# A minibinder for an Mce-associated membrane protein

A phenylalanine sits on a strand of the Mce-associated membrane protein from Pseudonocardiaceae, among aliphatic and polar neighbors. This protein, possibly a single domain of it, is the target of a 71-residue minibinder with three helices. All complexes here are modeled, so structures and binding outcomes alike are predictions, not measurements.

Target sequence: MTAVQEELVTEDEVPVAKRPSRRWPLIGLIVLCLGLGGWFRWQATTLWDDPAAQNQALVDPSGTSQVASEIGDALGKVFSYRYDNTAQTEQAAKQVLAGDALGQYDKLFAEVRKQAPAQKLVLTTKAVLTGVSLLDGDRAQLLVFLDQSATRGDNNQSAVAPAQLTVTAQRQDGHWRITGLQPR

Starting binder: DDEFSEEFIEYLVEELIYRIGEELGVVFVVDEESLKRLRRLFRNLSKNFKNEEEFLEFFNAYLKAFIEANQ

In silico complex, binder last:
Amino acid sequence: MTAVQEELVTEDEVPVAKRPSRRWPLIGLIVLCLGLGGWFRWQATTLWDDPAAQNQALVDPSGTSQVASEIGDALGKVFSYRYDNTAQTEQAAKQVLAGDALGQYDKLFAEVRKQAPAQKLVLTTKAVLTGVSLLDGDRAQLLVFLDQSATRGDNNQSAVAPAQLTVTAQRQDGHWRITGLQPR
Amino acid sequence: DDEFSEEFIEYLVEELIYRIGEELGVVFVVDEESLKRLRRLFRNLSKNFKNEEEFLEFFNAYLKAFIEANQ
């Protein structure tokens, strides 16, 4: 019987170690870009100097919920991407990213932008677990787990991959904006 | 069919939240929608593994590496 479906089994044990499926390169690229935590880990660890002693998130549940919600929503918007409507994502990025996050986002998303037209790529990203490691007035640091779904319109392949980010945020004019993005 | 048990998926979800929260000092905001999405994520990942034991081994290795990289 040859009724084995790719969506039910990603490939048994992946018997071909030298030839990953086309889905793995796309997933690997997205996860690799988000998972370059080694490059940005130095900045993330300095922002978590003494999280237990300075983590006001334990004593301000309303503020913790607000920043988690706003940042989770913002991440879903800026890391979702449609090849046939790129302006929506780019405009969202300009609205919610600030400071160093603009350049960091451009680096993370550069390969997506380059590959998306040929692949007819549709990315959907949702925050599935959002945690606050620091909340201090108008500043916050978050650890966010993302679920990314990618669909290629050129070959009808789709894939799902988790990703993890450390996010630095600052409240500006009553709204939280992302000022730092570090893959973990 | 051959899907992993709901109790196993719940265990992984709870262990992720507990271990990372305790070891890294992170206050997770957990509501029912987040739990539904996280359970779906783990169930989708589970399709890459033959049985619960293989997935658990991967999960434990992932947690260990993630925590060590972020301490």
């Amino acid at each position: 019987m040859t009724a084995v479906q790719e969506e039910l089994v990603t490939e048994d044990e992946v018997p071909v170690a030298k030839r990953p499926s086309r889905r793995w390169p796309l997933i690997g690229l997205i996860v690799l870009c988000l998972g370059l935590g080694g490059w940005f880990r130095w900045q993330a660890t300095t922002l978590w100097d003494d999280p237990a002693a300075q983590n006001q998130a334990l004593v301000d549940p309303s503020g913790t919920s607000q920043v988690a919600s706003e940042i989770g929503d913002a991440l879903g918007k800026v890391f979702s991407y449609r090849y046939d409507n790129t302006a929506q994502t780019e405009q969202a990025a300009k609205q919610v990213l600030a400071g160093d996050a603009l350049g960091q986002y451009d680096k993370l998303f550069a390969e997506v932008r380059k590959q998306a037209p040929a692949q007819k790529l549709v990315l959907t990203t949702k925050a599935v677990l959002t945690g606050v490691s620091l909340l201090d007035g108008d500043r916050a640091q978050l650890l966010v787990f993302l679920d990314q779904s990618a669909t290629r319109g050129d070959n009808n392949q789709s894939a799902v991959a988790p990703a993890q980010l450390t996010v630095t945020a600052q409240r500006q004019d009553g709204h939280w904006r992302i000022t730092g993005l570090q893959p973990r | 069919d051959d899907e992993f048990s709901e109790e196993f998926i719940e265990y992984l979800v709870e262990e992720l939240i507990y271990r990372i929260g305790e070891e890294l000092g992170v206050v997770f905001v957990v509501d029912e929608e987040s739990l539904k999405r996280l359970r779906r994520l783990f169930r989708n990942l589970s399709k890459n593994f033959k049985n619960e034991e293989e997935f658990l081994e991967f999960f434990n290795a992932y947690l260990k590496a993630f925590i060590e990289a972020n301490q």

Each mutant is made from, and compared with, the reference, meaning the best design so far. Mutated residues are always the binder's, and the partners they touch are the target's.

## 1. Positions 20 and 50

Isoleucine 20, on helix 1, rests against the target's Phe145, and lysine 50, in a loop, forms a salt bridge with Glu13. Where isoleucine 20 to tyrosine and lysine 50 to asparagine are made, predicted affinity falls steeply. Tyr20 adds Leu143 and a hydrogen bond to Gln164, but the salt bridge disappears, and the shifted binder pulls its Leu38 off the target's Leu129. Either mutation could be responsible.

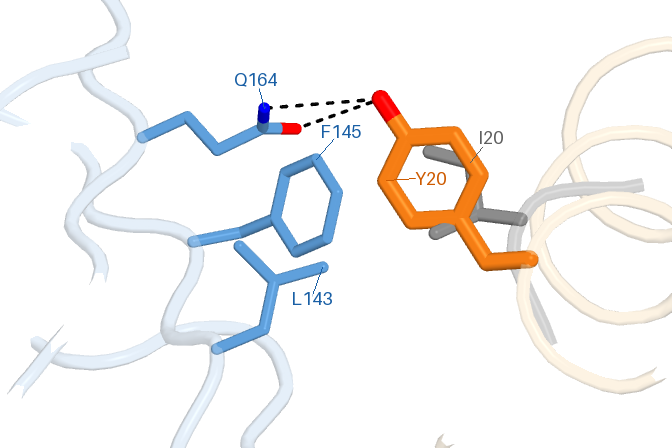
Isoleucine 20 (gray) to tyrosine (orange), with the target's Leu143, Phe145 and Gln164 (blue). These views use one predicted model apiece and draw its polar contacts as dashes; some don't hold up in repeat predictions, and the text doesn't count them.

## 2. Positions 17 and 66

Isoleucine 17 on helix 1 touches Leu129, while phenylalanine 66 on helix 3 spans Leu143, Phe145, Gln164 and Arg184. The computed effect of isoleucine 17 to valine with phenylalanine 66 to isoleucine is roughly neutral, and the reference stays. Val17 keeps its partner, and Ile66 keeps Phe145 and Gln164. The binder's Leu16 shifts onto Phe145, perhaps offsetting the losses.

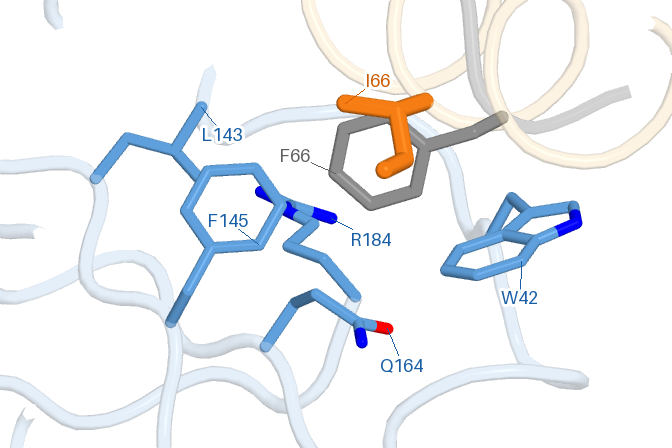
Phenylalanine 66 to isoleucine, near the target's Leu143, Phe145, Gln164 and Arg184.

## 3. Position 24

Leucine 24 on helix 1 only grazes Leu143. If leucine 24 to histidine is engineered in, the target is expected to find a much looser partner. His24 has no lasting contact, and the binder's Leu38 and Phe66 lose the target's Leu129 and Phe145, respectively. Leucine may help hold the binder's packing surface in place.

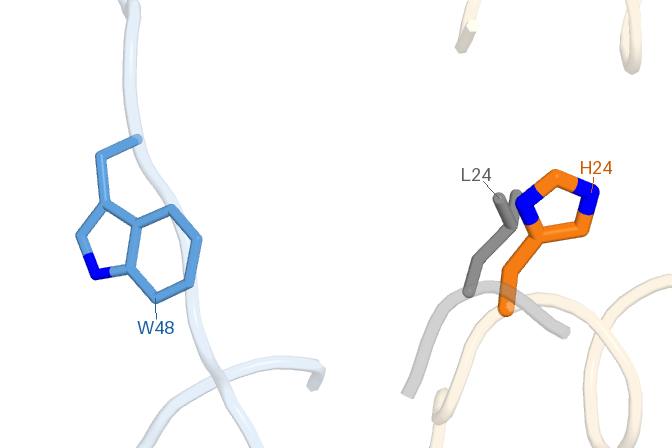
Leucine 24 to histidine, near the target's Trp48.

## 4. Positions 24 and 29

Leucine 24 brushes Leu143, and loop valine 29 lies against Thr64 and Ala68, its backbone hydrogen-bonded to Thr130. Leucine 24 to tyrosine with valine 29 to alanine greatly weakens predicted binding. The mutant cannot be placed reliably on the target. A ring may be unwelcome at 24, or alanine too small at 29.

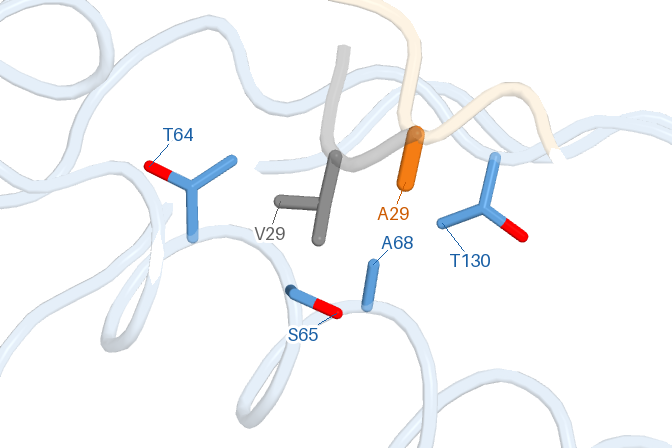
Valine 29 to alanine, with the target's Thr64, Ser65, Ala68 and Thr130.

## 5. Position 33

Next comes glutamate 33 to lysine, at a helix 2 position with no persistent target contact. The result is a tighter predicted binder, which becomes the reference. Lys33 also stays clear of the target, so contacts do not explain the gain. Reducing the acidic binder's net charge might contribute.

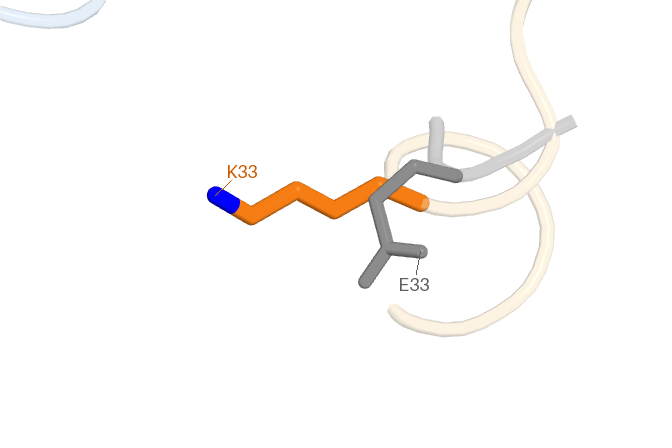
Glutamate 33 to lysine, with no target residue close enough to draw.

## 6. Positions 69 and 70

On helix 3, alanine 69 now has no stable partner, and asparagine 70 hydrogen-bonds to Arg184. Where alanine 69 to valine and asparagine 70 to glutamine are made, modeled affinity slips. Val69 finds no partner, and Gln70 lies against Arg184 without the hydrogen bond. That loss may matter, as may valine's poor helix propensity.

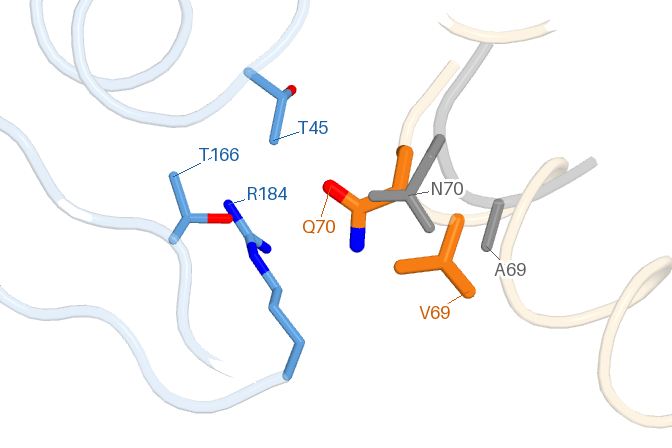
Asparagine 70 to glutamine and alanine 69 to valine, near the target's Thr45, Thr166 and Arg184.

## 7. Positions 16 and 34

Leucine 16 on helix 1 skims Leu129, and serine 34 on helix 2 skims Val128. The predicted effect of leucine 16 to phenylalanine with serine 34 to leucine is strongly detrimental. Yet Phe16 meets Leu129 and Phe145, and Leu34 settles on Val128. These added contacts leave the decline unexplained.

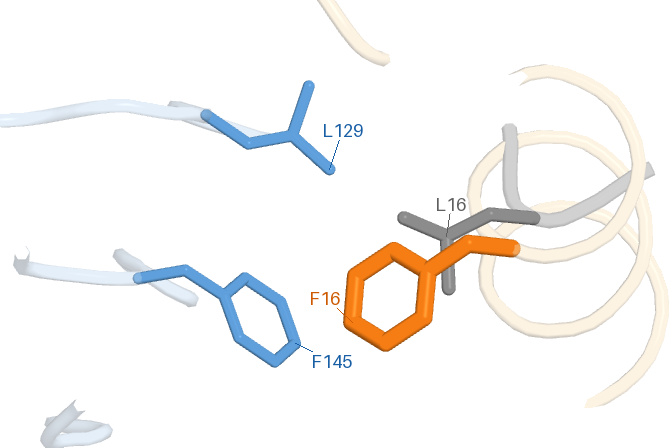
Leucine 16 to phenylalanine, beside the target's Leu129 and Phe145.

## 8. Positions 26, 34, 44 and 62

Loop valine 26 touches Gly131 and Leu143, serine 34 grazes Val128, asparagine 44 on helix 2 is unengaged, and tyrosine 62 on helix 3 now only brushes Phe145 and Gln164. If valine 26 to isoleucine, serine 34 to lysine, asparagine 44 to histidine and tyrosine 62 to tryptophan are introduced, the target should, by prediction, find a tighter partner. This mutant becomes the reference.

Ile26 adds Ser133, Lys34 lies along Ala127 and Val128, and His44 reaches Val160, while Trp62 remains marginal. The binder's Leu16 also shifts onto Leu129 and Phe145. Broader coverage of the strands probably helps, though no single mutation can be credited.

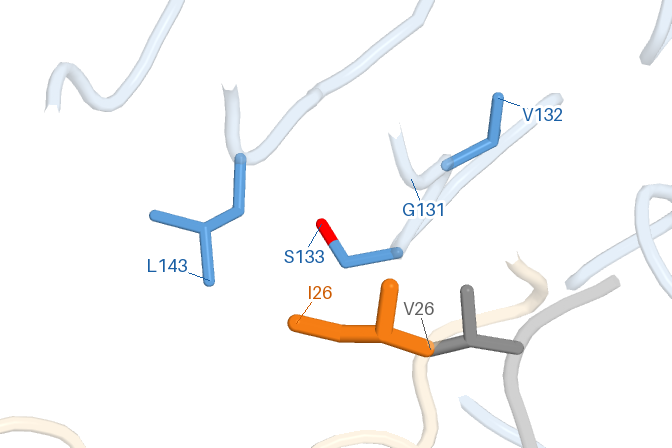
Valine 26 to isoleucine, with the target's Gly131, Val132, Ser133 and Leu143.

## 9. Position 38

Leucine 38 on helix 2 covers Val128 and Leu129. Leucine 38 to lysine sharply weakens computed binding. Lys38 keeps both partners and gains a salt bridge to Asp147, but the binder shifts, and its Lys34, Arg37 and Leu45 lose contacts. The ion pair probably cannot repay the cost of stripping water from a charge in this nonpolar patch.

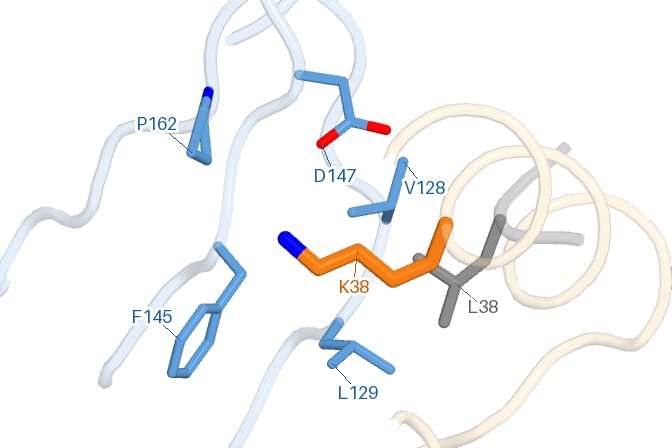
Leucine 38 to lysine, among the target's Val128, Leu129, Phe145, Asp147 and Pro162.

## 10. Positions 20, 38, 49 and 58

This mutant combines isoleucine 20 to valine, at Phe145; leucine 38 to glutamine, at Val128 and Leu129; and, without steady target contact, loop phenylalanine 49 to valine and helix 3 phenylalanine 58 to tyrosine. It is predicted to bind far more loosely than the reference. Val20 loses Phe145, Gln38 hydrogen-bonds to the Val128 backbone, and Val49 and Tyr58 remain unengaged. Polarity at 38 is again a suspect, though not the only one.

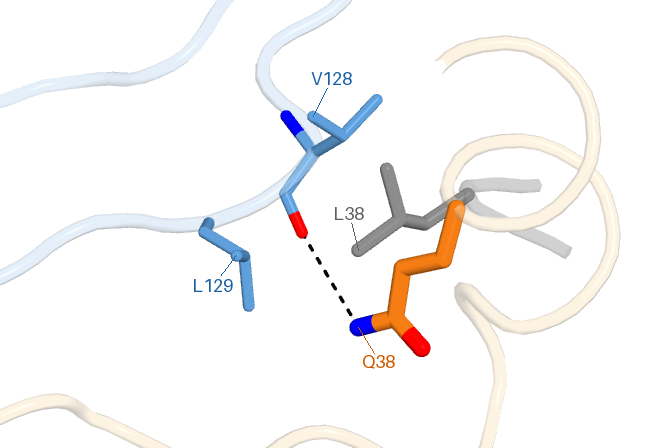
Leucine 38 to glutamine, beside the target's Val128 and Leu129.

## 11. Position 48

Asparagine 48 on helix 2 has no regular partner. Where asparagine 48 to glycine is made, predicted affinity is about preserved, and the reference stays. Gly48 is equally unengaged, and although the binder's Arg37 slides off Ala127 and Val128, neither change seems costly.

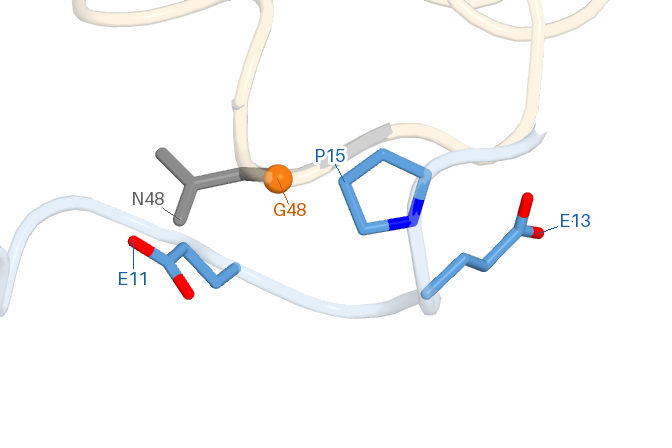
Asparagine 48 to glycine, with the old binder laid onto the new pose near the target's Glu11, Glu13 and Pro15.

## 12. Positions 16, 17, 34 and 45

Leucine 16 touches Leu129 and Phe145, isoleucine 17 Leu129, lysine 34 Ala127 and Val128, and helix 2 leucine 45 Pro162. The modeled effect of leucine 16 to tryptophan, isoleucine 17 to valine, lysine 34 to glutamine and leucine 45 to isoleucine is detrimental. Val17 and Ile45 keep their partners, and Gln34 adds hydrogen bonds to Leu129 and Thr130. Trp16, however, loses Leu129, and may be too bulky.

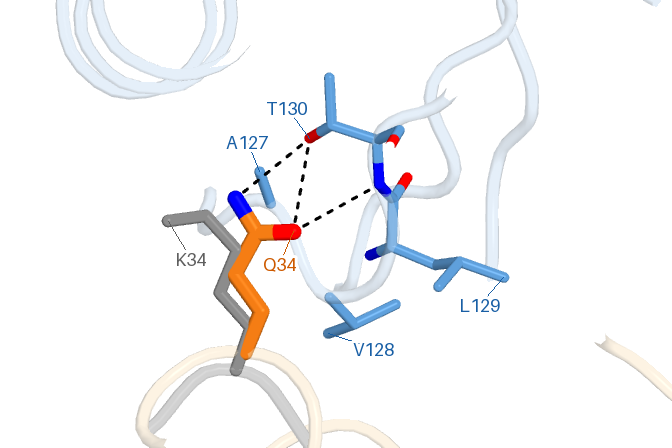
Lysine 34 to glutamine, along the target's Ala127, Val128, Leu129 and Thr130.

## 13. Positions 16 and 28

Leucine 16 and loop phenylalanine 28 share Leu129 and Phe145, with the ring also covering Thr130 and Gly131. If leucine 16 to lysine and phenylalanine 28 to glutamate are engineered in, the target is expected to find a far looser partner. No dependable binding arrangement emerges, plausibly because charges now face a hydrophobic surface.

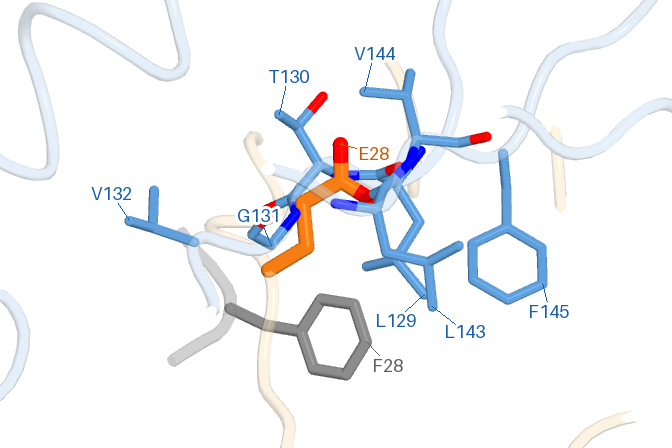
Phenylalanine 28 to glutamate, laid onto the reference pose by the target's Leu129, Thr130, Gly131 and Phe145.

## 14. Positions 27 and 41

Loop valine 27 touches Ala57 and Leu58 and pairs its backbone with Val132, while helix 2 leucine 41 rests on Asp147 and Pro162. Valine 27 to alanine with leucine 41 to asparagine severely weakens predicted binding. Ala27 keeps only the backbone bond, and Asn41 trades its packing for a hydrogen bond to Asp147. Lost nonpolar contact at either site is the likely cost.

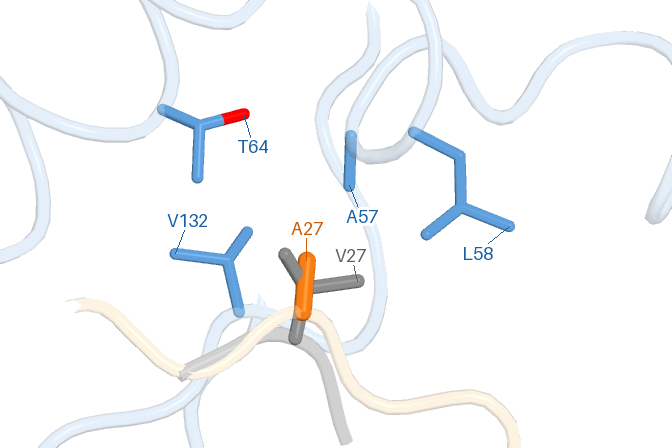
Valine 27 to alanine, with the target's Ala57, Leu58, Thr64 and Val132.

## 15. Positions 38 and 70

Here leucine 38 to phenylalanine, at Val128 and Leu129, accompanies asparagine 70 to leucine, at the hydrogen bond to Arg184. The mutant is a tighter predicted binder and becomes the reference. Phe38 extends to Phe145, and Leu70 lies against Leu143 and Arg184. Together they probably bury enough nonpolar surface to outweigh the lost bond.

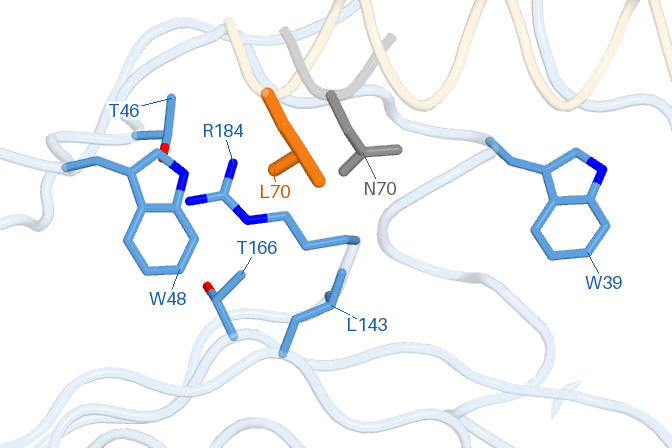
Asparagine 70 to leucine, near the target's Leu143, Thr166 and Arg184.

## 16. Positions 34, 41, 58 and 65

Lysine 34 touches Val128, leucine 41 touches Asp147 and Pro162, and phenylalanine 58 and alanine 65 on helix 3 are unengaged. Where lysine 34 to arginine, leucine 41 to alanine, phenylalanine 58 to tyrosine and alanine 65 to isoleucine are made, computed affinity drops. Arg34 gains a salt bridge to Asp73, and Tyr58 and Ile65 find no partners. Ala41 loses Pro162 and scarcely reaches Asp147, a plausible cause.

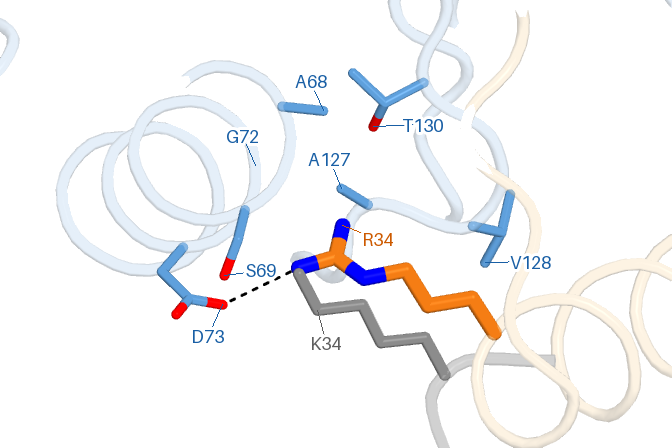
Lysine 34 to arginine, near the target's Asp73, Ala127, Val128 and Thr130.

## What the target wants

The best design is mutant 15, which retains the mutations of mutants 5 and 8. It is predicted to bind far better than the starting design, through a confidently modeled interface.

Final binder: DDEFSEEFIEYLVEELIYRIGEELGIVFVVDEKKLKRFRRLFRHLSKNFKNEEEFLEFFNAWLKAFIEALQ

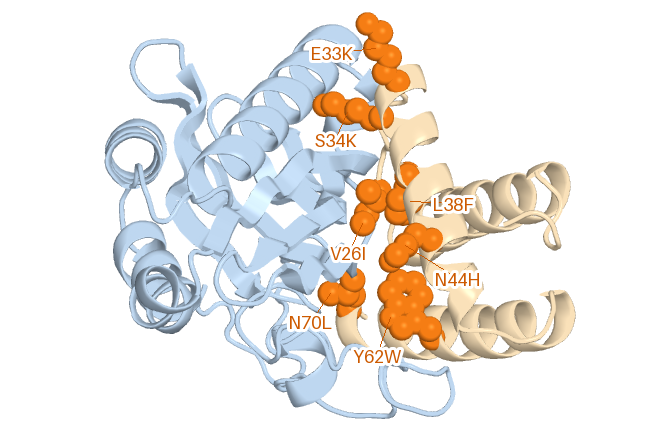
The final complex, with the target pale blue, the binder pale orange and side chains that differ from the start as orange spheres.

The predictions favor hydrophobic cover over the target's Val128, Leu129, Leu143 and Phe145. The binder supplies aliphatic side chains at 16, 17 and 20, phenylalanines at 28, 38 and 66, and leucine at 70, with some room for smaller residues at 17 and 66. Its loop pairs with the target's backbone at Thr130 and Val132, carrying branched nonpolar side chains at 26, 27 and 29. On helix 2, leucines 41 and 45 cover the target's Pro162, and lysine is preferred to glutamate at 33.

The predictions disfavor charge at 38 and histidine in place of leucine 24. Evidence from combined mutations also cautions against rings at 16, charges at 16 or 28, glutamine at 38, and shrinking 20, 27, 29 or 41. A new hydrogen bond or salt bridge is, in these models, no substitute for close nonpolar packing.